Q: What is the target, and what is the starting point?

A: The target is a GntR-family regulatory protein from Pseudomonadota, possibly just one domain of it.

Target sequence: MGTQFLQPRALCEAIADRVRERILCYDLKPGEAVNEGELAQAYGVSRTPVREALKLLHHEGLLTAHPRRGMTVTVLSEPQLAEAVQLHHLLCAYAHQHGVPSVAASWNSMLNRMLEMTERRLQLGYGPEFRHRLQAIPSQ

Starting minibinder, 92 residues: SESPKEGIKELYSTIPKRERRRFKRLLRERIEEEGVGESEKRRRFLRRLKERGMSKKVILLFLYAILSGMSLEEFFEILEEADEEEEEEESS

Predicted starting complex, target first:
């Protein structure tokens, strides 16, 4: 039973995955506060892996840090949403060329990760039905 | 699992040094542009990278920095750190 003792990285990623899903399905809504201590209590873990998970989500752009207020679910401005649409179209265009004509597999992995990150932003800004809404937005 | 900062440094190291210097010069010029908001700076910079024929690696690296929530200044500082760390390794 090798799974009884979770590695610190695996625990942090599991917490991040749970919080991310709540954000993307609008269970945690844009602008809503995300409290480190409440999550630690709810998940039965120490604050350290929660703090690291929230840092991951912050780097993904799903959480925004505020002085004295901690973390909230990111609210994308209209310019930020327009940028995300533009970047998603550009990245899709690169993907249509059978990925970057790649000298290294790490660059194709990065392209796929960027597509995932862009789609998360679009889902954050447009909600769970973002693909339907995105098709209605002109690419120009 | 690795942080955006570490990912950027790793991929940046695969770019030829001459292209890195040209990229950083263009980036610094954009950072110093007055009267232009951050989002417009990003759009203009991306357009300039394409016009100047910068490699797809440079463009993707920049897009990754944007998607990771970095300001142009934060991104520039990371590139500076990467170049400094590489110079230290070569000197020791």
């Amino acid at each position: 039973m090798g799974t009884q003792f979770l590695q610190p990285r695996a625990l942090c990623e599991a917490i991040a995955d749970r919080v991310r899903e709540r954000i993307l399905c609008y269970d945690l809504k844009p602008g809503e506060a995300v409290n480190e201590g409440e999550l630690a209590q709810a998940y039965g873990v120490s604050r350290t892996p929660v703090r690291e998970a929230l840092k991951l989500l912050h780097h993904e752009g799903l959480l925004t840090a505020h002085p004295r207020r901690g973390m909230t679910v990111t609210v994308l401005s209209e310019p930020q949403l327009a940028e995300a649409v533009q970047l998603h179209h550009l990245l899709c265009a690169y993907a249509h060329q059978h990925g970057v004509p790649s000298v290294a597999a790490s660059w194709n992995s990065m392209l796929n990760r960027m597509l995932e990150m862009t789609e998360r932003r679009l889902q954050l800004g447009y909600g769970p039905e973002f693909r339907h809404r995105l098709q209605a937005i002109p690419s120009q | 699992s690795e942080s955006p900062k570490e990912g950027i440094k790793e991929l940046y190291s695969t770019i030829p040094k001459r292209e890195r210097r040209r990229f950083k010069r263009l980036l610094r010029e954009r950072i110093e542009e007055e009267g232009v908001g951050e989002s417009e700076k990003r759009r203009r910079f991306l357009r300039r990278l394409k016009e100047r024929g910068m490699s797809k690696k440079v463009i993707l690296l920049f897009l990754y920095a944007i998607l990771s929530g970095m300001s142009l200044e934060e991104f520039f500082e990371i590139l500076e750190e990467a170049d400094e760390e590489e110079e230290e390794e070569e000197s020791s």

Q: Where is the site?

A: It is a largely helical surface, where the target's L87, L90, Y94, W107 and M114 meet the binder's fourth helix and its neighbours. All structures and binding outcomes here are computational estimates, not measurements.

Q: What does L46I, in the binder's third helix, do?

A: Predicted binding is essentially unchanged, so the starting design remains the current lead. Leucine rests against the target's L90, whereas the equally sized isoleucine only grazes L87.

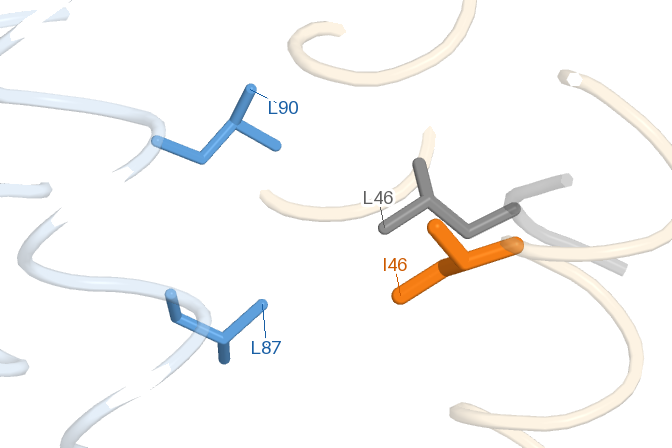
L46I near the target's L87 and L90, with the old side chain gray, the new one orange and target residues blue. Dashes in these pictures mark polar contacts in a single prediction; the text goes by what most predictions agree on, which may be fewer bonds.

Q: And L11H, in the first helix?

A: This design is predicted to bind more tightly and becomes the current lead. Histidine keeps leucine's contacts with the target's W107 and M110, and also meets S106, hydrogen-bonding to its backbone. That polar anchor plausibly explains the gain.

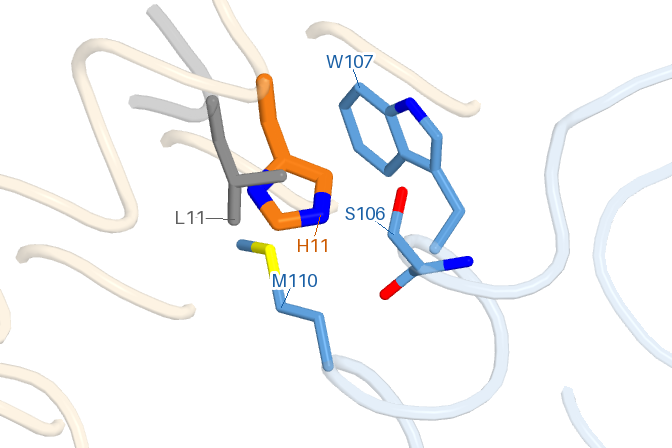
L11H with the target's S106, W107 and M110.

Q: How does T14I, in the same helix, fare?

A: It is inferior by the score and is dropped. Threonine only brushes the target's W107, while isoleucine lies against both V103 and W107. However, the binder's K56 loses its hydrogen bond to the target's Q97. The contacts leave the cause unclear.

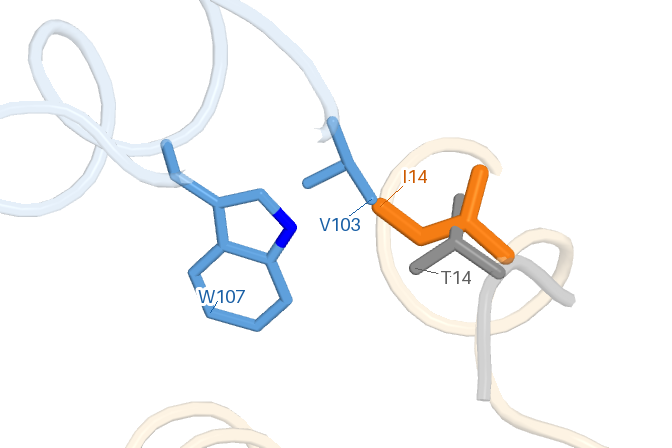
T14I beside the target's V103 and W107.

Q: What about K57E, in the fourth helix?

A: Tighter binding is predicted, and the substitution is kept. Both side chains lie against the target's W107, so the contacts do not explain the gain. Reversing the charge may suit the local electrostatics.

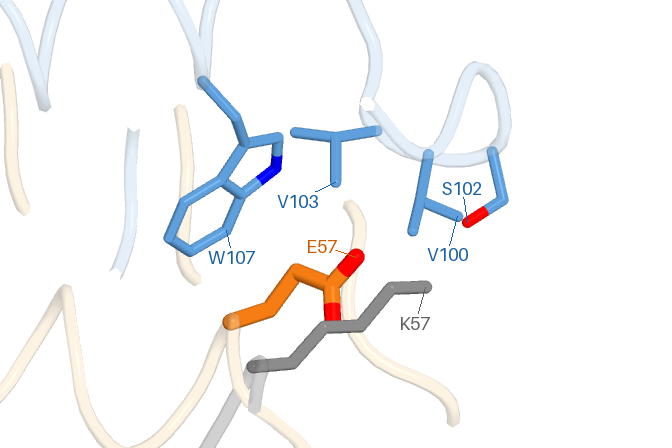
K57E near the target's V100, S102, V103 and W107.

Q: What comes of E2H+L63T?

A: The design scores level with the current lead, which stays. Binder position 2, in a loop, has no lasting target contact either way. In the fourth helix, threonine 63 trades leucine's contact with the target's L90 for L87, L91 and M114. The binder's P4 also leaves the target's H59.

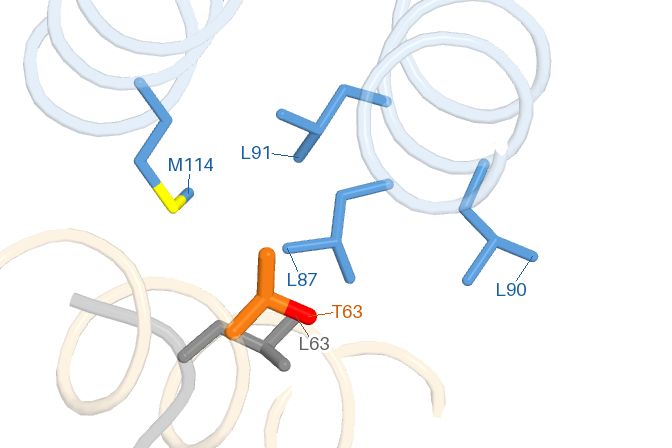
L63T among the target's L87, L90, L91 and M114.

Q: And G7E+L63I?

A: The pair is superior by the score, and both are carried forward. In the first helix, glycine scarcely reaches the target's M110, but glutamate lies against it and forms a salt bridge with R113. Isoleucine 63 keeps the target's L90 and adds L87, L91 and M114. Charge pairing, nonpolar packing or both could be responsible.

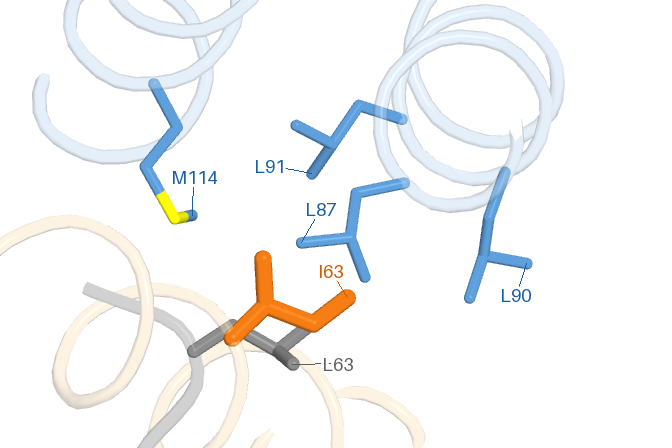
L63I among the target's L87, L90, L91 and M114.

Q: What happens with I59Q, in the fourth helix?

A: Predicted binding holds steady, and the substitution is not adopted. Glutamine keeps isoleucine's contact with the target's Y94 and adds a hydrogen bond to it, while the binder's L46 slips off the target's L90.

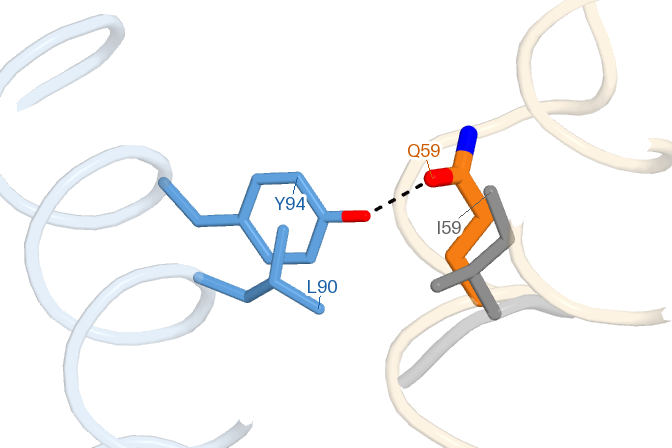
I59Q with the target's L90 and Y94.

Q: And L46A?

A: It is predicted to bind more weakly, so leucine stays. Alanine loses the target's L90 and finds no stable replacement. Since isoleucine is tolerated, nonpolar bulk here may matter more than that particular contact.

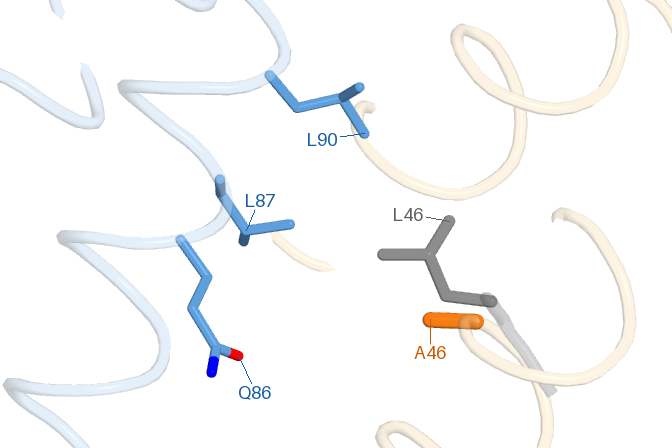
L46A facing the target's Q86, L87 and L90.

Q: How does I63V compare?

A: It is comparable by the score, and isoleucine is retained. Valine, one carbon shorter, gives up the target's L90 but still meets L87, L91 and M114, which apparently suffices.

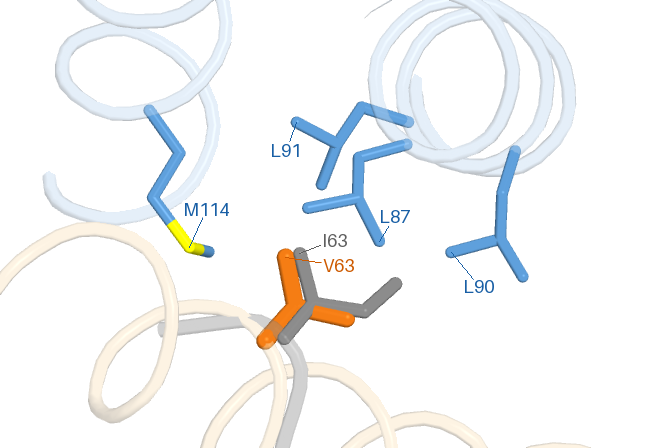
I63V among the target's L87, L90, L91 and M114.

Q: What does L67Y, in the fourth helix, do?

A: Much weaker binding is predicted, and it is discarded. Leucine nestles among the target's L87, M114, M117, T118 and R121, with a backbone hydrogen bond to R121. Tyrosine loses L87, M114 and that bond, suggesting its ring does not fit the recess.

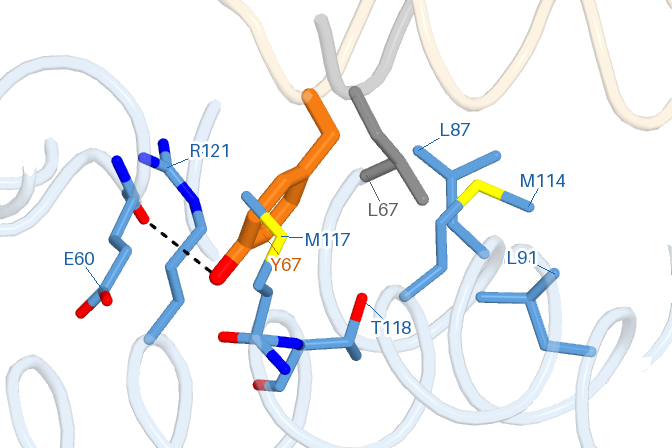
L67Y with the target's E60, L87, L91, M114, M117, T118 and R121.

Q: And K56Y+Y64I, both in that helix?

A: The design is inferior by the score, so neither is kept. Tyrosine 56 still meets the target's Y94 but lacks lysine's hydrogen bond to Q97. Isoleucine 64 holds the target's M114 but loses M110. The binder's I66 gains contact with the target's L87. This pair alone cannot show which substitution costs more.

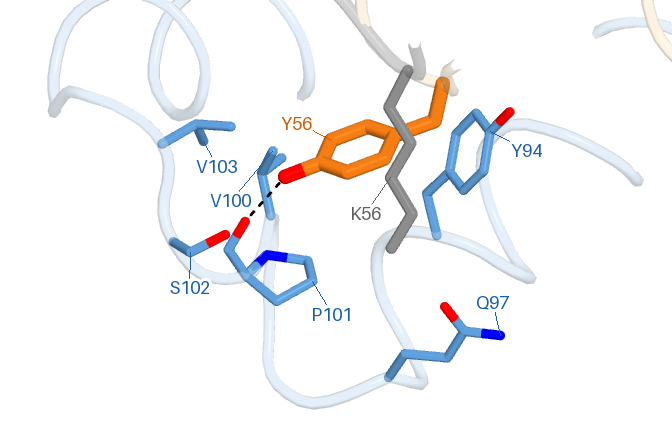
K56Y near the target's Y94, Q97, V100, P101, S102 and V103.

Q: What about T14M+L67W?

A: It is predicted to bind far more weakly and is set aside. Methionine 14 extends threonine's faint contact to lie against the target's A104 and W107. Tryptophan 67 keeps M117, R121 and the backbone bond, but loses L87, M114 and T118. The binder's L60 gains the target's L111, while I59 and I63 lose Y94 and L90 respectively. Given L67Y, the large ring is the likelier cause.

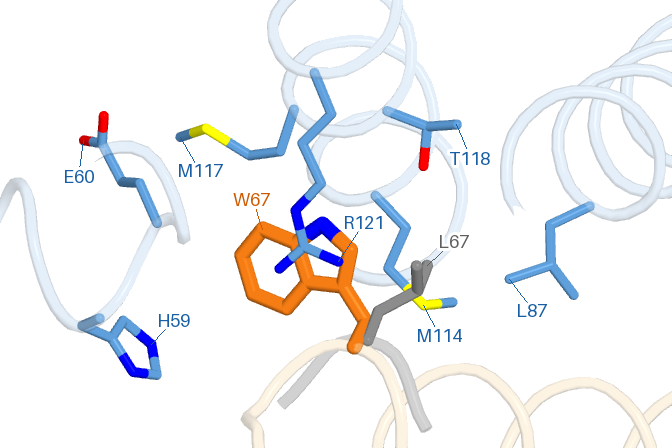
L67W with the target's H59, E60, L87, M114, M117, T118 and R121.

Q: How does K56D fare?

A: There is no real change in predicted binding, and the current lead stands. Aspartate keeps the target's Y94 without bonding to Q97, and the binder's I66 picks up the target's L87. The Q97 bond therefore looks dispensable.

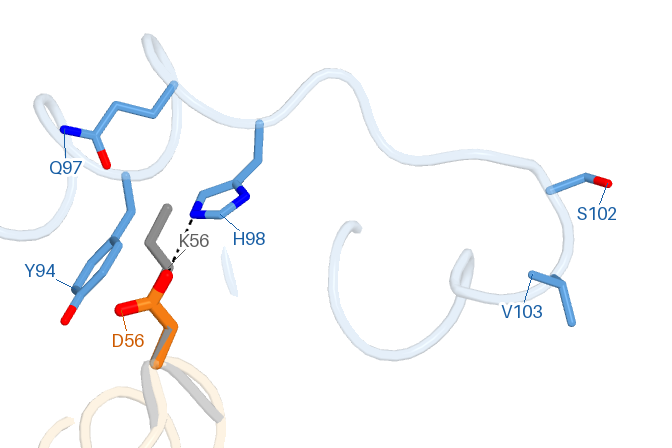
K56D near the target's Y94, Q97, H98, S102 and V103.

Q: And L60Q+L67G?

A: This design is far inferior by the score and is rejected. The binder's L60 had covered the target's Y94, W107 and M114, and L67 had filled the recess by M117. The variant cannot be placed reliably, so its contacts are unknown. Losing both nonpolar side chains probably undermines the interface.

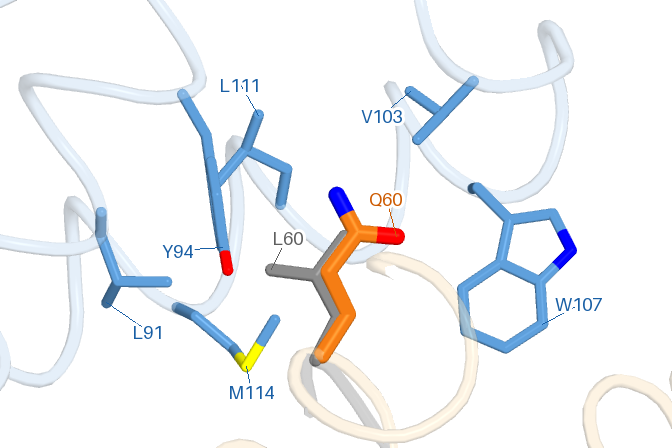
L60Q, with the variant overlaid on the earlier design's pose, near the target's L91, Y94, V103, W107, L111 and M114.

Q: What comes of K56Y+E57M?

A: Predicted binding is about the same, and neither is adopted. Tyrosine 56 keeps the target's Y94 and exchanges the Q97 bond for contacts with V100 and P101. Methionine 57 meets W107 as glutamate does, and the binder's L46 loses the target's L90. Tolerance of K56Y here points tentatively to Y64I as the earlier problem.

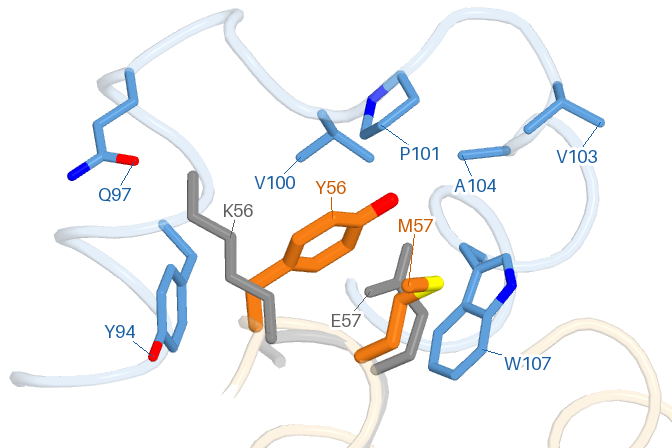
K56Y+E57M with the target's Y94, Q97, V100, P101, V103, A104 and W107.

Q: And R43E+K56H?

A: The score again shows little difference, leaving the current lead in place. In the third helix, arginine 43 just skims the target's Q86, and glutamate makes no persistent contact. Histidine 56 keeps the target's Y94 and adds P101, without the Q97 bond.

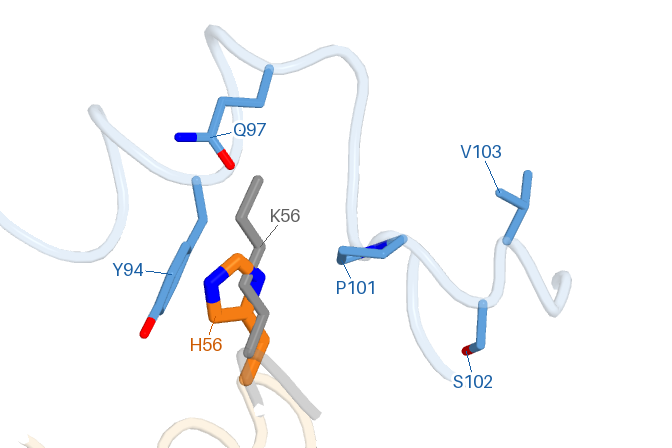
K56H near the target's Y94, Q97, P101, S102 and V103.

Q: What does S39I+I66H do?

A: It is predicted to bind more tightly and becomes the current lead. In the third helix, serine 39 hardly reaches the target's P79, whereas isoleucine covers P79 and Q80. In the fourth, histidine 66 settles against the target's E83, replacing glancing contacts with E83, L87 and R121. The binder's I63 loses the target's L90. Better coverage of this edge may help, though neither substitution is isolated.

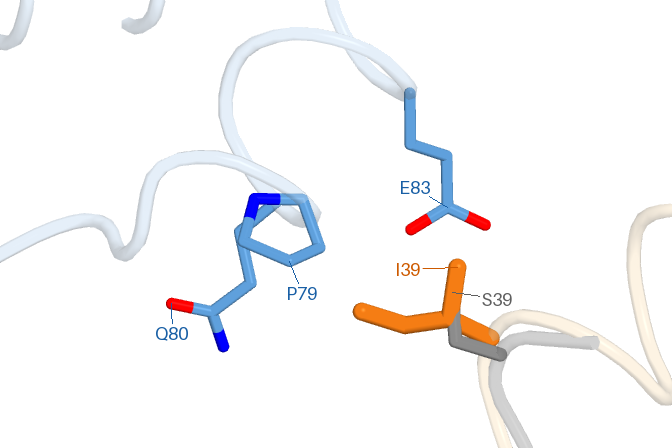
S39I beside the target's P79, Q80 and E83.

Q: How about L60F?

A: It is on a par by the score, so leucine stays. Phenylalanine keeps the target's Y94, W107 and M114 and adds L91 and L111, while the binder's Y64 reaches the target's M117. There seems to be room for a ring, but no reward.

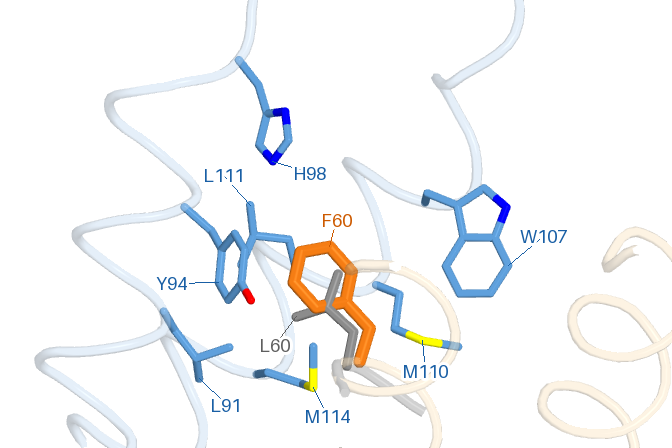
L60F among the target's L91, Y94, H98, W107, M110, L111 and M114.

Q: And L60D?

A: Far weaker binding is predicted, and it is not kept. No trustworthy bound arrangement emerges. Where leucine meets the target's Y94, W107 and M114, aspartate would presumably bury an unpaired charge in nonpolar surroundings.

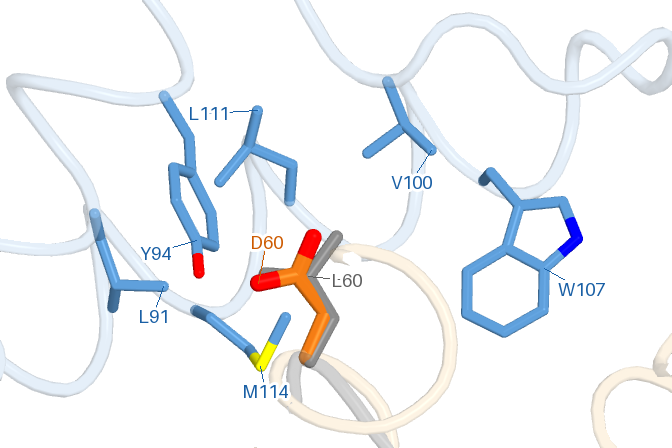
L60D, with the variant overlaid on the earlier design's pose, near the target's L91, Y94, V100, W107, L111 and M114.

Q: Which design is best overall?

A: The one carrying G7E+L11H+S39I+K57E+L63I+I66H. It is far superior to the start by the score, and its interface is predicted with confidence.

Final sequence: SESPKEEIKEHYSTIPKRERRRFKRLLRERIEEEGVGEIEKRRRFLRRLKERGMSKEVILLFIYAHLSGMSLEEFFEILEEADEEEEEEESS

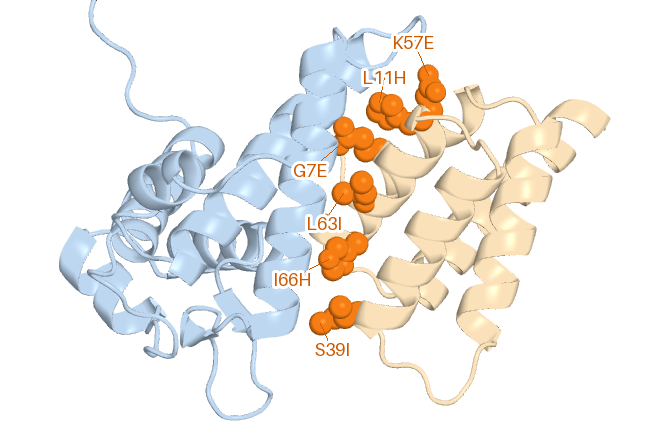
The final complex, with the target pale blue, the binder pale orange and side chains that differ from the start as orange spheres.

Q: What does this target want from a binder?

A: The predictions favor a nonpolar core on the binder's fourth helix: leucine or phenylalanine at 60 against the target's Y94, W107 and M114, isoleucine or valine at 63, and leucine at 67 by M117, T118 and R121. Binder position 46 needs some bulk, and Y64 is probably worth keeping.

Around that core, they favor H11 bonding to the target's S106 and glutamate over lysine at binder position 57. The binder's E7, pairing with the target's R113, and I39 and H66, near the target's P79 and E83, are supported only in combinations. Binder position 56 accepts varied side chains.

The predictions argue against aspartate at 60, large rings at 67, alanine at 46 and isoleucine at 14. Extra contacts alone do not guarantee tighter predicted binding.